How does a small helical protein grip a surface that mixes oily patches with charged edges? This site, on a CheW-like domain-containing protein from Hungatella, presents aromatic rings, leucines and a valine alongside arginine and aspartate. A binder has to cover the greasy parts without crowding them or stranding a charge.

The target sequence: MMETFLCFESKGAFFLIPLKLVRHIVQGNAGQEKTIVFEGCEAEIYSVGAFWGDSREQEYAVLLDAEDSLPAILADRVAGVFEVPDTRIFKLPEDVTGEKNDFLTQAVYLDSSGCWAFVMDIERFLNKERD

The starting design, a 72-residue minibinder: MSYAEEVLEVIKENKDNPNLQSILMDLYEEYEEKLEEEEEDEERRRKLEEAGAVIAYVMFMNGVSPLKFKAR

Folding the sequences together gives this model.
């Protein structure tokens, strides 16, 4: 069984989001604003990887079609679309991930990029950010 | 013992080591090289991929970018 992901880079790491959740990708310097307006709807802006204090402006926003919301995840770069067999998606050990990053429990080695990327659980990520 | 478990033990033994970031970079390079060289044994490749994922995640959590180290 194959899973299809959009891969983006944010603050020094690659992240994967199921492509079916991706509604649109915009390019722009909107990282200082709280929302982006897309097709008459306000999208809430989020960023991942900010723990390192990297404050560079992120030029891309990946708009997601989540069940009850239209979140936008900022990205430094959109690296492409990858099809990955589900047998090559690895669950990270629980004693490594802990509670702080319970939205990052899986990872994939992207052969063509020579890099590991982390699969985002969007629902868990958004729940943590709504605090 | 799996490669991922081996890596975790090294990390845990060194979690108070002031050189932990250097240890992580060495492990990442070691496992990336092993993975690049392994073309025939798919089961071994998957185990190496799993171990590398642990290393990359711990690097990320300790302020070492897996992407910047490699210079992509």

The structures and the changes in binding described here all come from computation, with nothing measured. Every swap is in the binder, whose third helix supplies most of the starting interface. Each candidate is built from the working design, the best so far, and compared with it.

Q: What do L8E, R45P, V58P and P66E do?

A: Predicted binding is reduced. Position 8 leaves target V96 and puts a negative charge near target D95, while position 45 loses its salt bridge to target D111. The pose shifts, perhaps also because both new prolines fall in the third helix, where they cannot donate backbone hydrogen bonds.

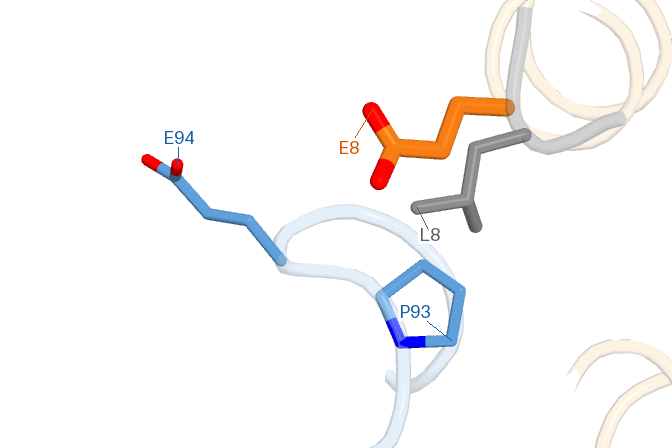
L8E near target P93 and E94, with the old binder laid onto the new pose, the old side chain gray, the new one orange and target residues blue. Dashes in these pictures mark polar contacts in a single prediction; the text goes by what most predictions agree on, which may be fewer bonds.

Q: How about A53I, F60L, G63L and L67V?

A: The set is predicted to be strongly deleterious, and no reliable complex emerges. Binder A53 lightly touched target L92, A107, W116 and F118, so isoleucine may not fit there. Leucine also removes the ring that position 60 set against target F15, F51, W52 and F118.

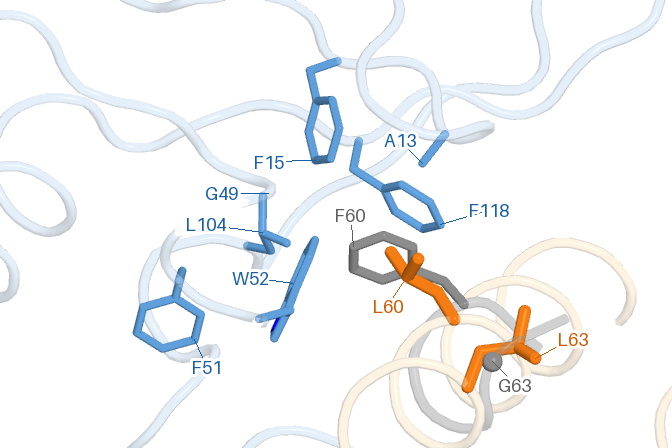
F60L and G63L, with target F15, F51, W52 and F118.

Q: What happens with Y57D, P66I and K70A?

A: Predicted binding drops sharply, again without a trustworthy pose. Binder P66 and K70 only grazed the target, whereas Y57 nestled among target L92, V96, T97, N101, L104 and F118. The likeliest cause is placing a short, charged aspartate in that largely oily pocket.

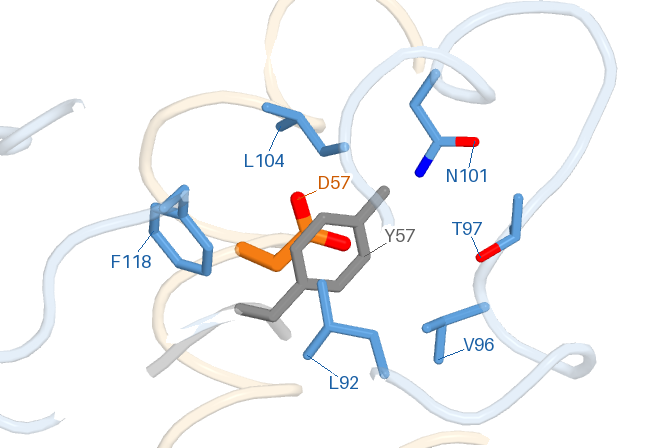
Y57D among target L92, V96, L104 and F118.

Q: What comes of R46Q with F60Y?

A: Predicted binding is improved. Glutamine keeps position 46 against target F90 while removing a positive charge beside target R88. Tyrosine at 60 retains target A13, F15, F51 and F118, gives up W52, and reaches G49, A50 and L104. Less repulsion or a better-seated ring could explain the gain, and both swaps enter the working design.

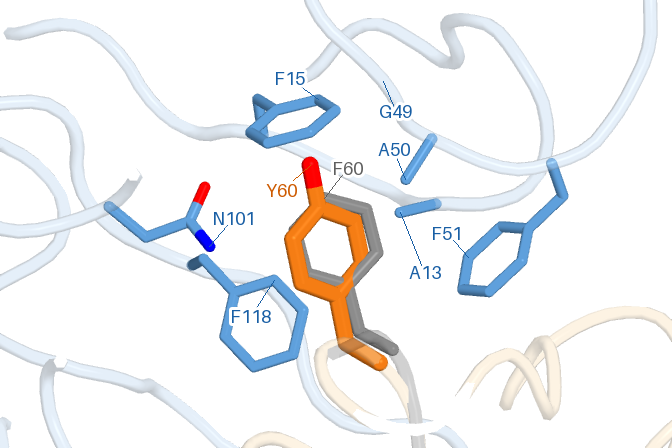
F60Y beside target A13, F15, F51 and F118.

Q: How does the binder take E49R, Y57L, M61I and K68E?

A: Predicted binding is greatly reduced. Reversing the charge at 49 breaks the salt bridge to target R88. Leucine at 57 still meets target L92, V96 and F118 but loses T97, N101 and L104, suggesting that an oily side chain also needs enough reach to fill this pocket.

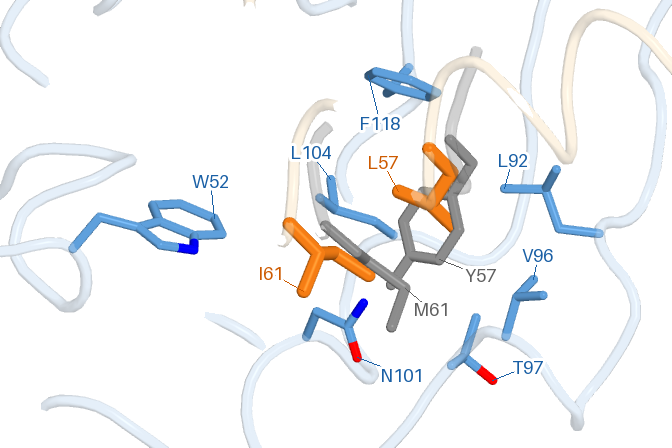
Y57L and M61I, with target L92, V96, N101 and F118.

Q: And L8F together with L35Q?

A: The pair is predicted to be deleterious. Phenylalanine at 8 keeps target P93 and V96 and adds D95, but binder K12 loses its salt bridge to that aspartate. Glutamine at 35 gives up leucine's contacts with target Y109 and W116. Either loss may contribute.

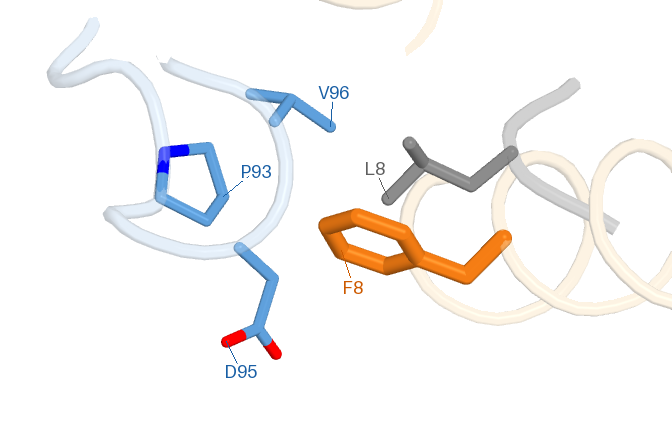
L8F beside target P93, D95 and V96.

Q: Where do E9K, V54I and Y57F lead?

A: To improved predicted binding, so all three are kept. Isoleucine extends position 54 from target P93 to V96, plausibly covering more oily surface. Phenylalanine at 57 loses the hydrogen bond to the backbone of target N101 but keeps the hydrophobic contacts, so the hydroxyl looks dispensable. Position 9 has no lasting target contact in either form.

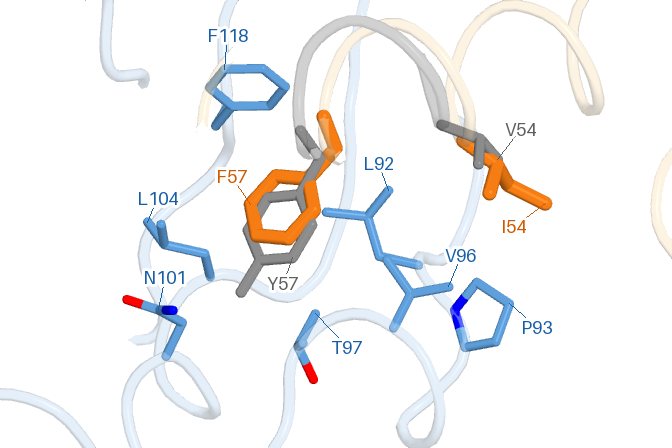
Y57F and V54I, with target L92, P93, V96 and F118.

Q: What is the effect of A53L, I54K and R72H?

A: Predicted binding falls steeply, despite a new salt bridge from binder K54 to target D95. Leucine at 53 trades target F90 for L92, P93 and A107, and histidine at 72 loses a backbone hydrogen bond to target Y109. The extra bulk at 53 may disturb how the helix sits, though these swaps cannot be separated.

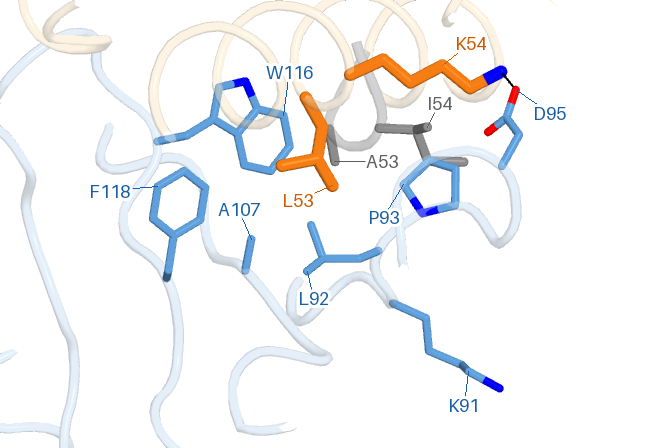
A53L and I54K, with target L92, P93, D95 and W116.

Q: What about V58L and R72V?

A: Together they reduce predicted binding. Leucine at 58 touches target V96 just as valine did. At 72, valine removes a like charge near target R88, but also loses the side-chain contact and backbone hydrogen bond with target Y109. That loosened tail is a plausible cost.

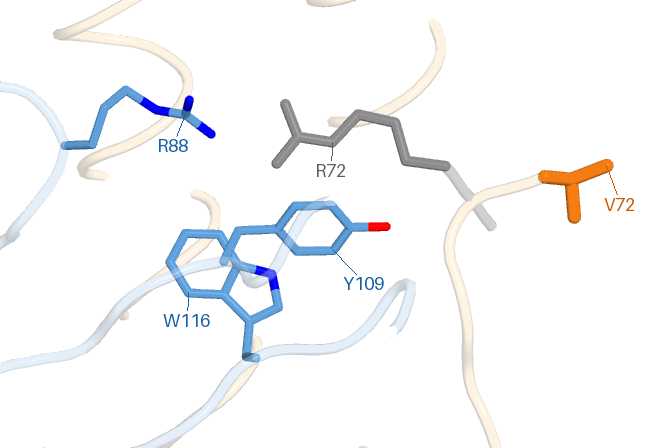
R72V near target R88, Y109 and W116.

Q: How do A4K, E38H, Y60H and M61Q fare?

A: They are predicted to be beneficial, and all join the working design. Methionine at 61 only brushed the target. Glutamine lies against target F51 and hydrogen bonds to N101 and the backbone of V96, which may suit this partly polar edge of the pocket. Histidine at 60 exchanges target A13 for F51 and keeps F118, while positions 4 and 38 make little or no contact.

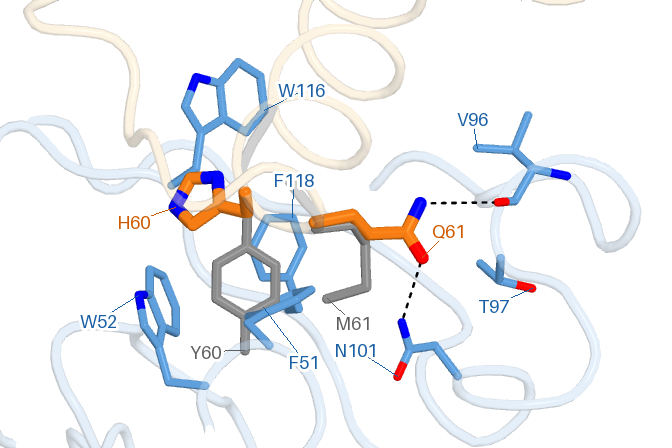
Y60H and M61Q, with target F51, V96, N101 and F118.

Q: What follows from H60V and G63W?

A: Predicted binding is reduced. Valine at 60 holds target F118 but not F51, which the new tryptophan touches instead. Binder F57 and Q61 also lose target F51, and Q61 its hydrogen bond to the target V96 backbone. The tryptophan apparently cannot make up for these losses.

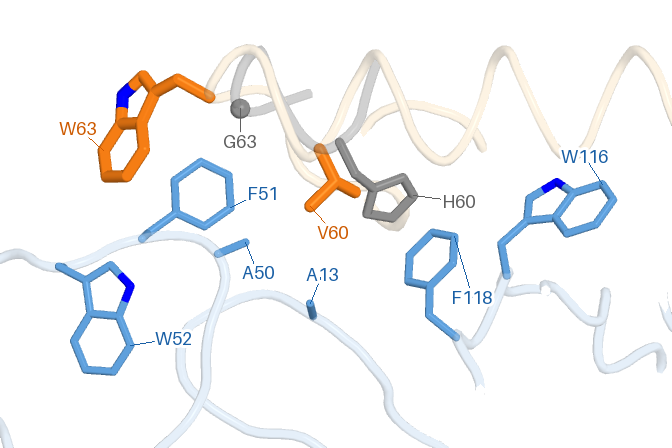
H60V and G63W, with target F51, W52 and F118.

Q: What do R45F and G52E bring?

A: An improvement in predicted binding, and both are carried forward. Binder G52 hardly reached target W116, whereas glutamate rests against it. Glutamate also favors a helix more than glycine does, which may help. Position 45 has no stable target contact before or after, so contacts reveal little about its role.

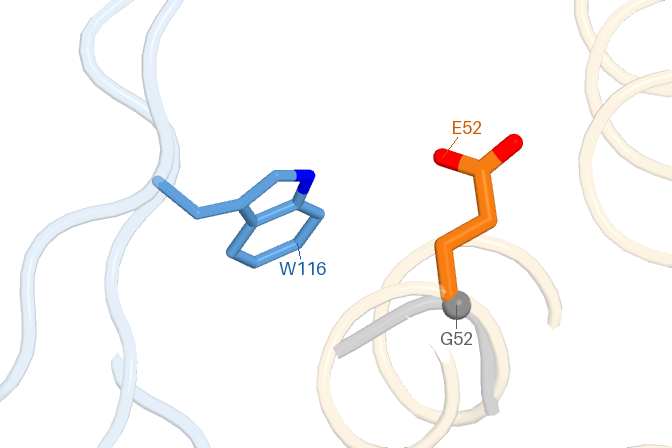
G52E beside target W116.

Q: How does the design respond to E50S, E52R, A53F and L67M?

A: Predicted binding is heavily reduced, and the binder cannot be placed with confidence. Binder E50, E52 and A53 together covered target F90 and W116. A phenyl ring at 53 may overcrowd that spot, although the shortened side chain at 50 and the reversed charge at 52 could also matter.

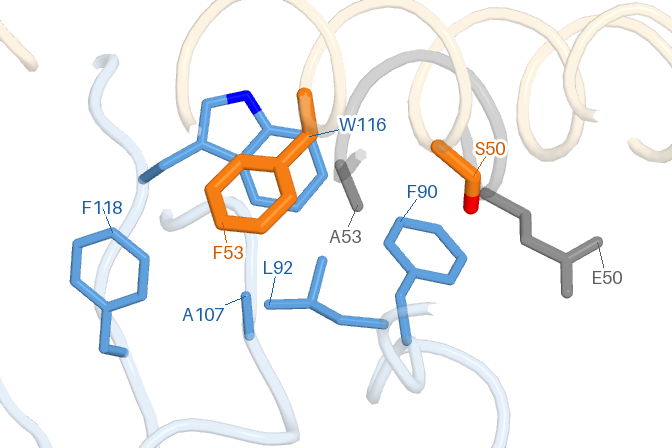
A53F and E50S, with target F90, L92 and W116.

Q: What if Y28W is paired with E49A?

A: The result is predicted to be highly deleterious. Tryptophan at 28 loses tyrosine's hydrogen bond to target W116. Alanine at 49 still touches target F90 but cannot form the salt bridge to R88. It also removes a like charge near target D111, a relief that seems too small to compensate.

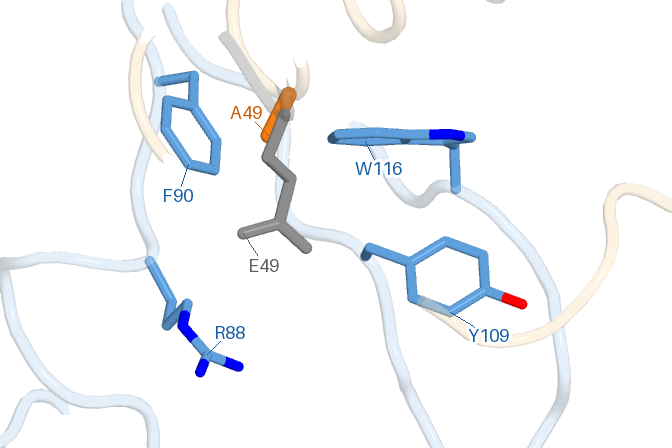
E49A near target R88, F90 and Y109.

Q: What happens when H60F and Q61M restore the starting residues there?

A: Predicted binding is reduced. Phenylalanine at 60 gains target A13 and F15 but loses F51. Methionine at 61 also loses target F51, along with the hydrogen bonds to V96 and N101. In this setting the more polar pair is favored, probably in part for those bonds.

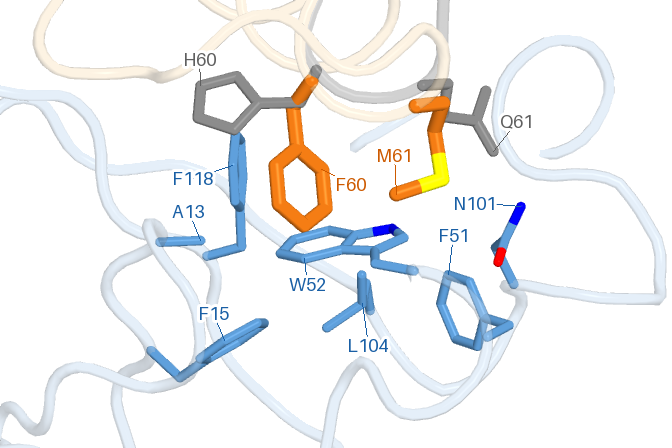
H60F and Q61M, with target A13, F15, F51 and N101.

Q: And A53L with L67W?

A: Predicted binding suffers a large drop, with no dependable pose. Binder L67 only skimmed target W52, while A53 sat against target F90 and W116. Crowding at 53 would fit the earlier candidates, but a bulky tryptophan in the tail may share the blame.

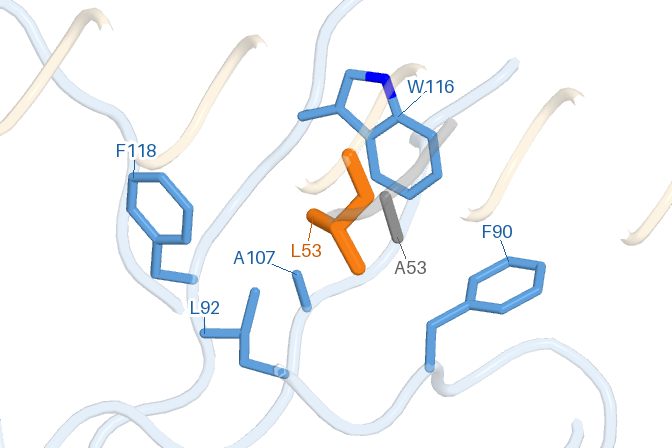
A53L among target F90, L92, W116 and F118.

Q: What do A53E, I54Q, L67V and F69W produce?

A: A large reduction in predicted binding, and no convincing complex. Binder A53 faced target F90 and W116, and I54 faced target P93 and V96. Burying polar groups against these surfaces is probably costly. Binder F69 also touched target W116, so enlarging it may add to the problem.

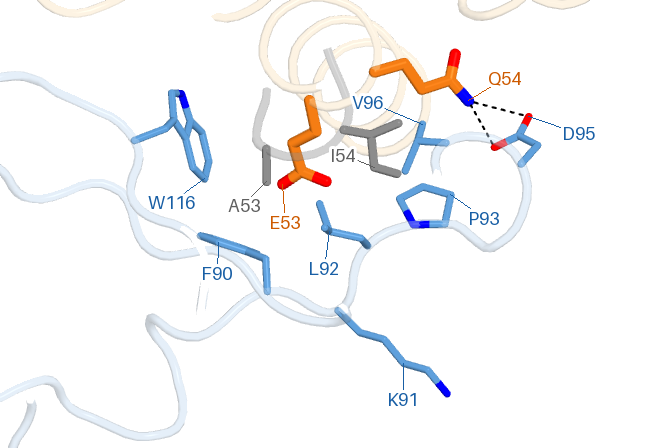
A53E and I54Q, with target F90, P93, V96 and W116.

Q: How do E50R and P66M turn out?

A: They are predicted to be strongly deleterious. Arginine at 50 still touches target F90, while methionine at 66 leaves target G12 and W52 for F118, and binder A53 loses target F90. Losing proline's rigidity may rearrange the tail, but the contacts do not clearly explain so large a drop.

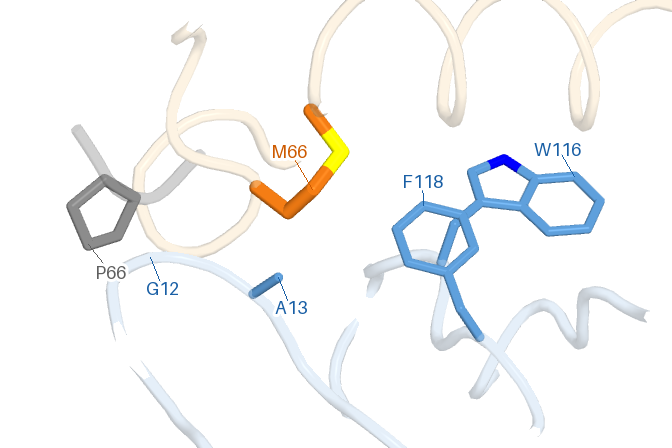
P66M near target G12, A13, W116 and F118, with the old binder laid onto the new pose.

The best design overall is the working design established by R45F and G52E. It differs from the start by A4K, E9K, E38H, R45F, R46Q, G52E, V54I, Y57F, F60H and M61Q. Its predicted binding is greatly improved, and its interface is modelled with confidence.

The final sequence: MSYKEEVLKVIKENKDNPNLQSILMDLYEEYEEKLEEHEEDEERFQKLEEAEAIIAFVMHQNGVSPLKFKAR

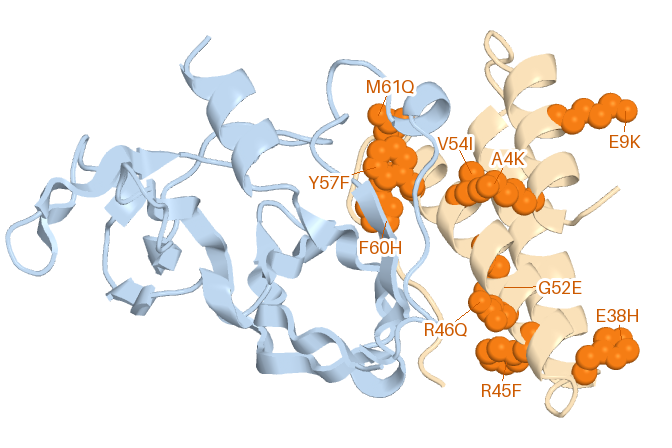
The final complex, with the target pale blue, the binder pale orange and the side chains that differ from the start as orange spheres.

So what does this target want? Since swaps always came in groups, the preferences at single positions are inferences. The predictions favor a helix that sets phenylalanine at binder position 57 into the pocket around target L92, V96, L104 and F118, with isoleucine at 54 covering target P93 and V96. They favor keeping alanine at 53 against target F90 and W116, as every candidate with a larger residue there fares far worse.

Around that core, the predictions favor well-placed polar side chains. Binder H60 sets its ring against target F51, W52 and F118, and Q61 hydrogen bonds to target V96 and N101. Binder E49 pairs with target R88, with neutral Q46 nearby and E50 against target F90. Binder Y28 and E52 engage target W116, while in the tail P66 meets target G12 and W52, and R72 meets target Y109 and D111.

The changes to avoid, by these predictions, are added bulk at 53, a charged or non-aromatic residue at 57, loss of the ring at 60, loss of the acid at 49, and prolines within the binding helix.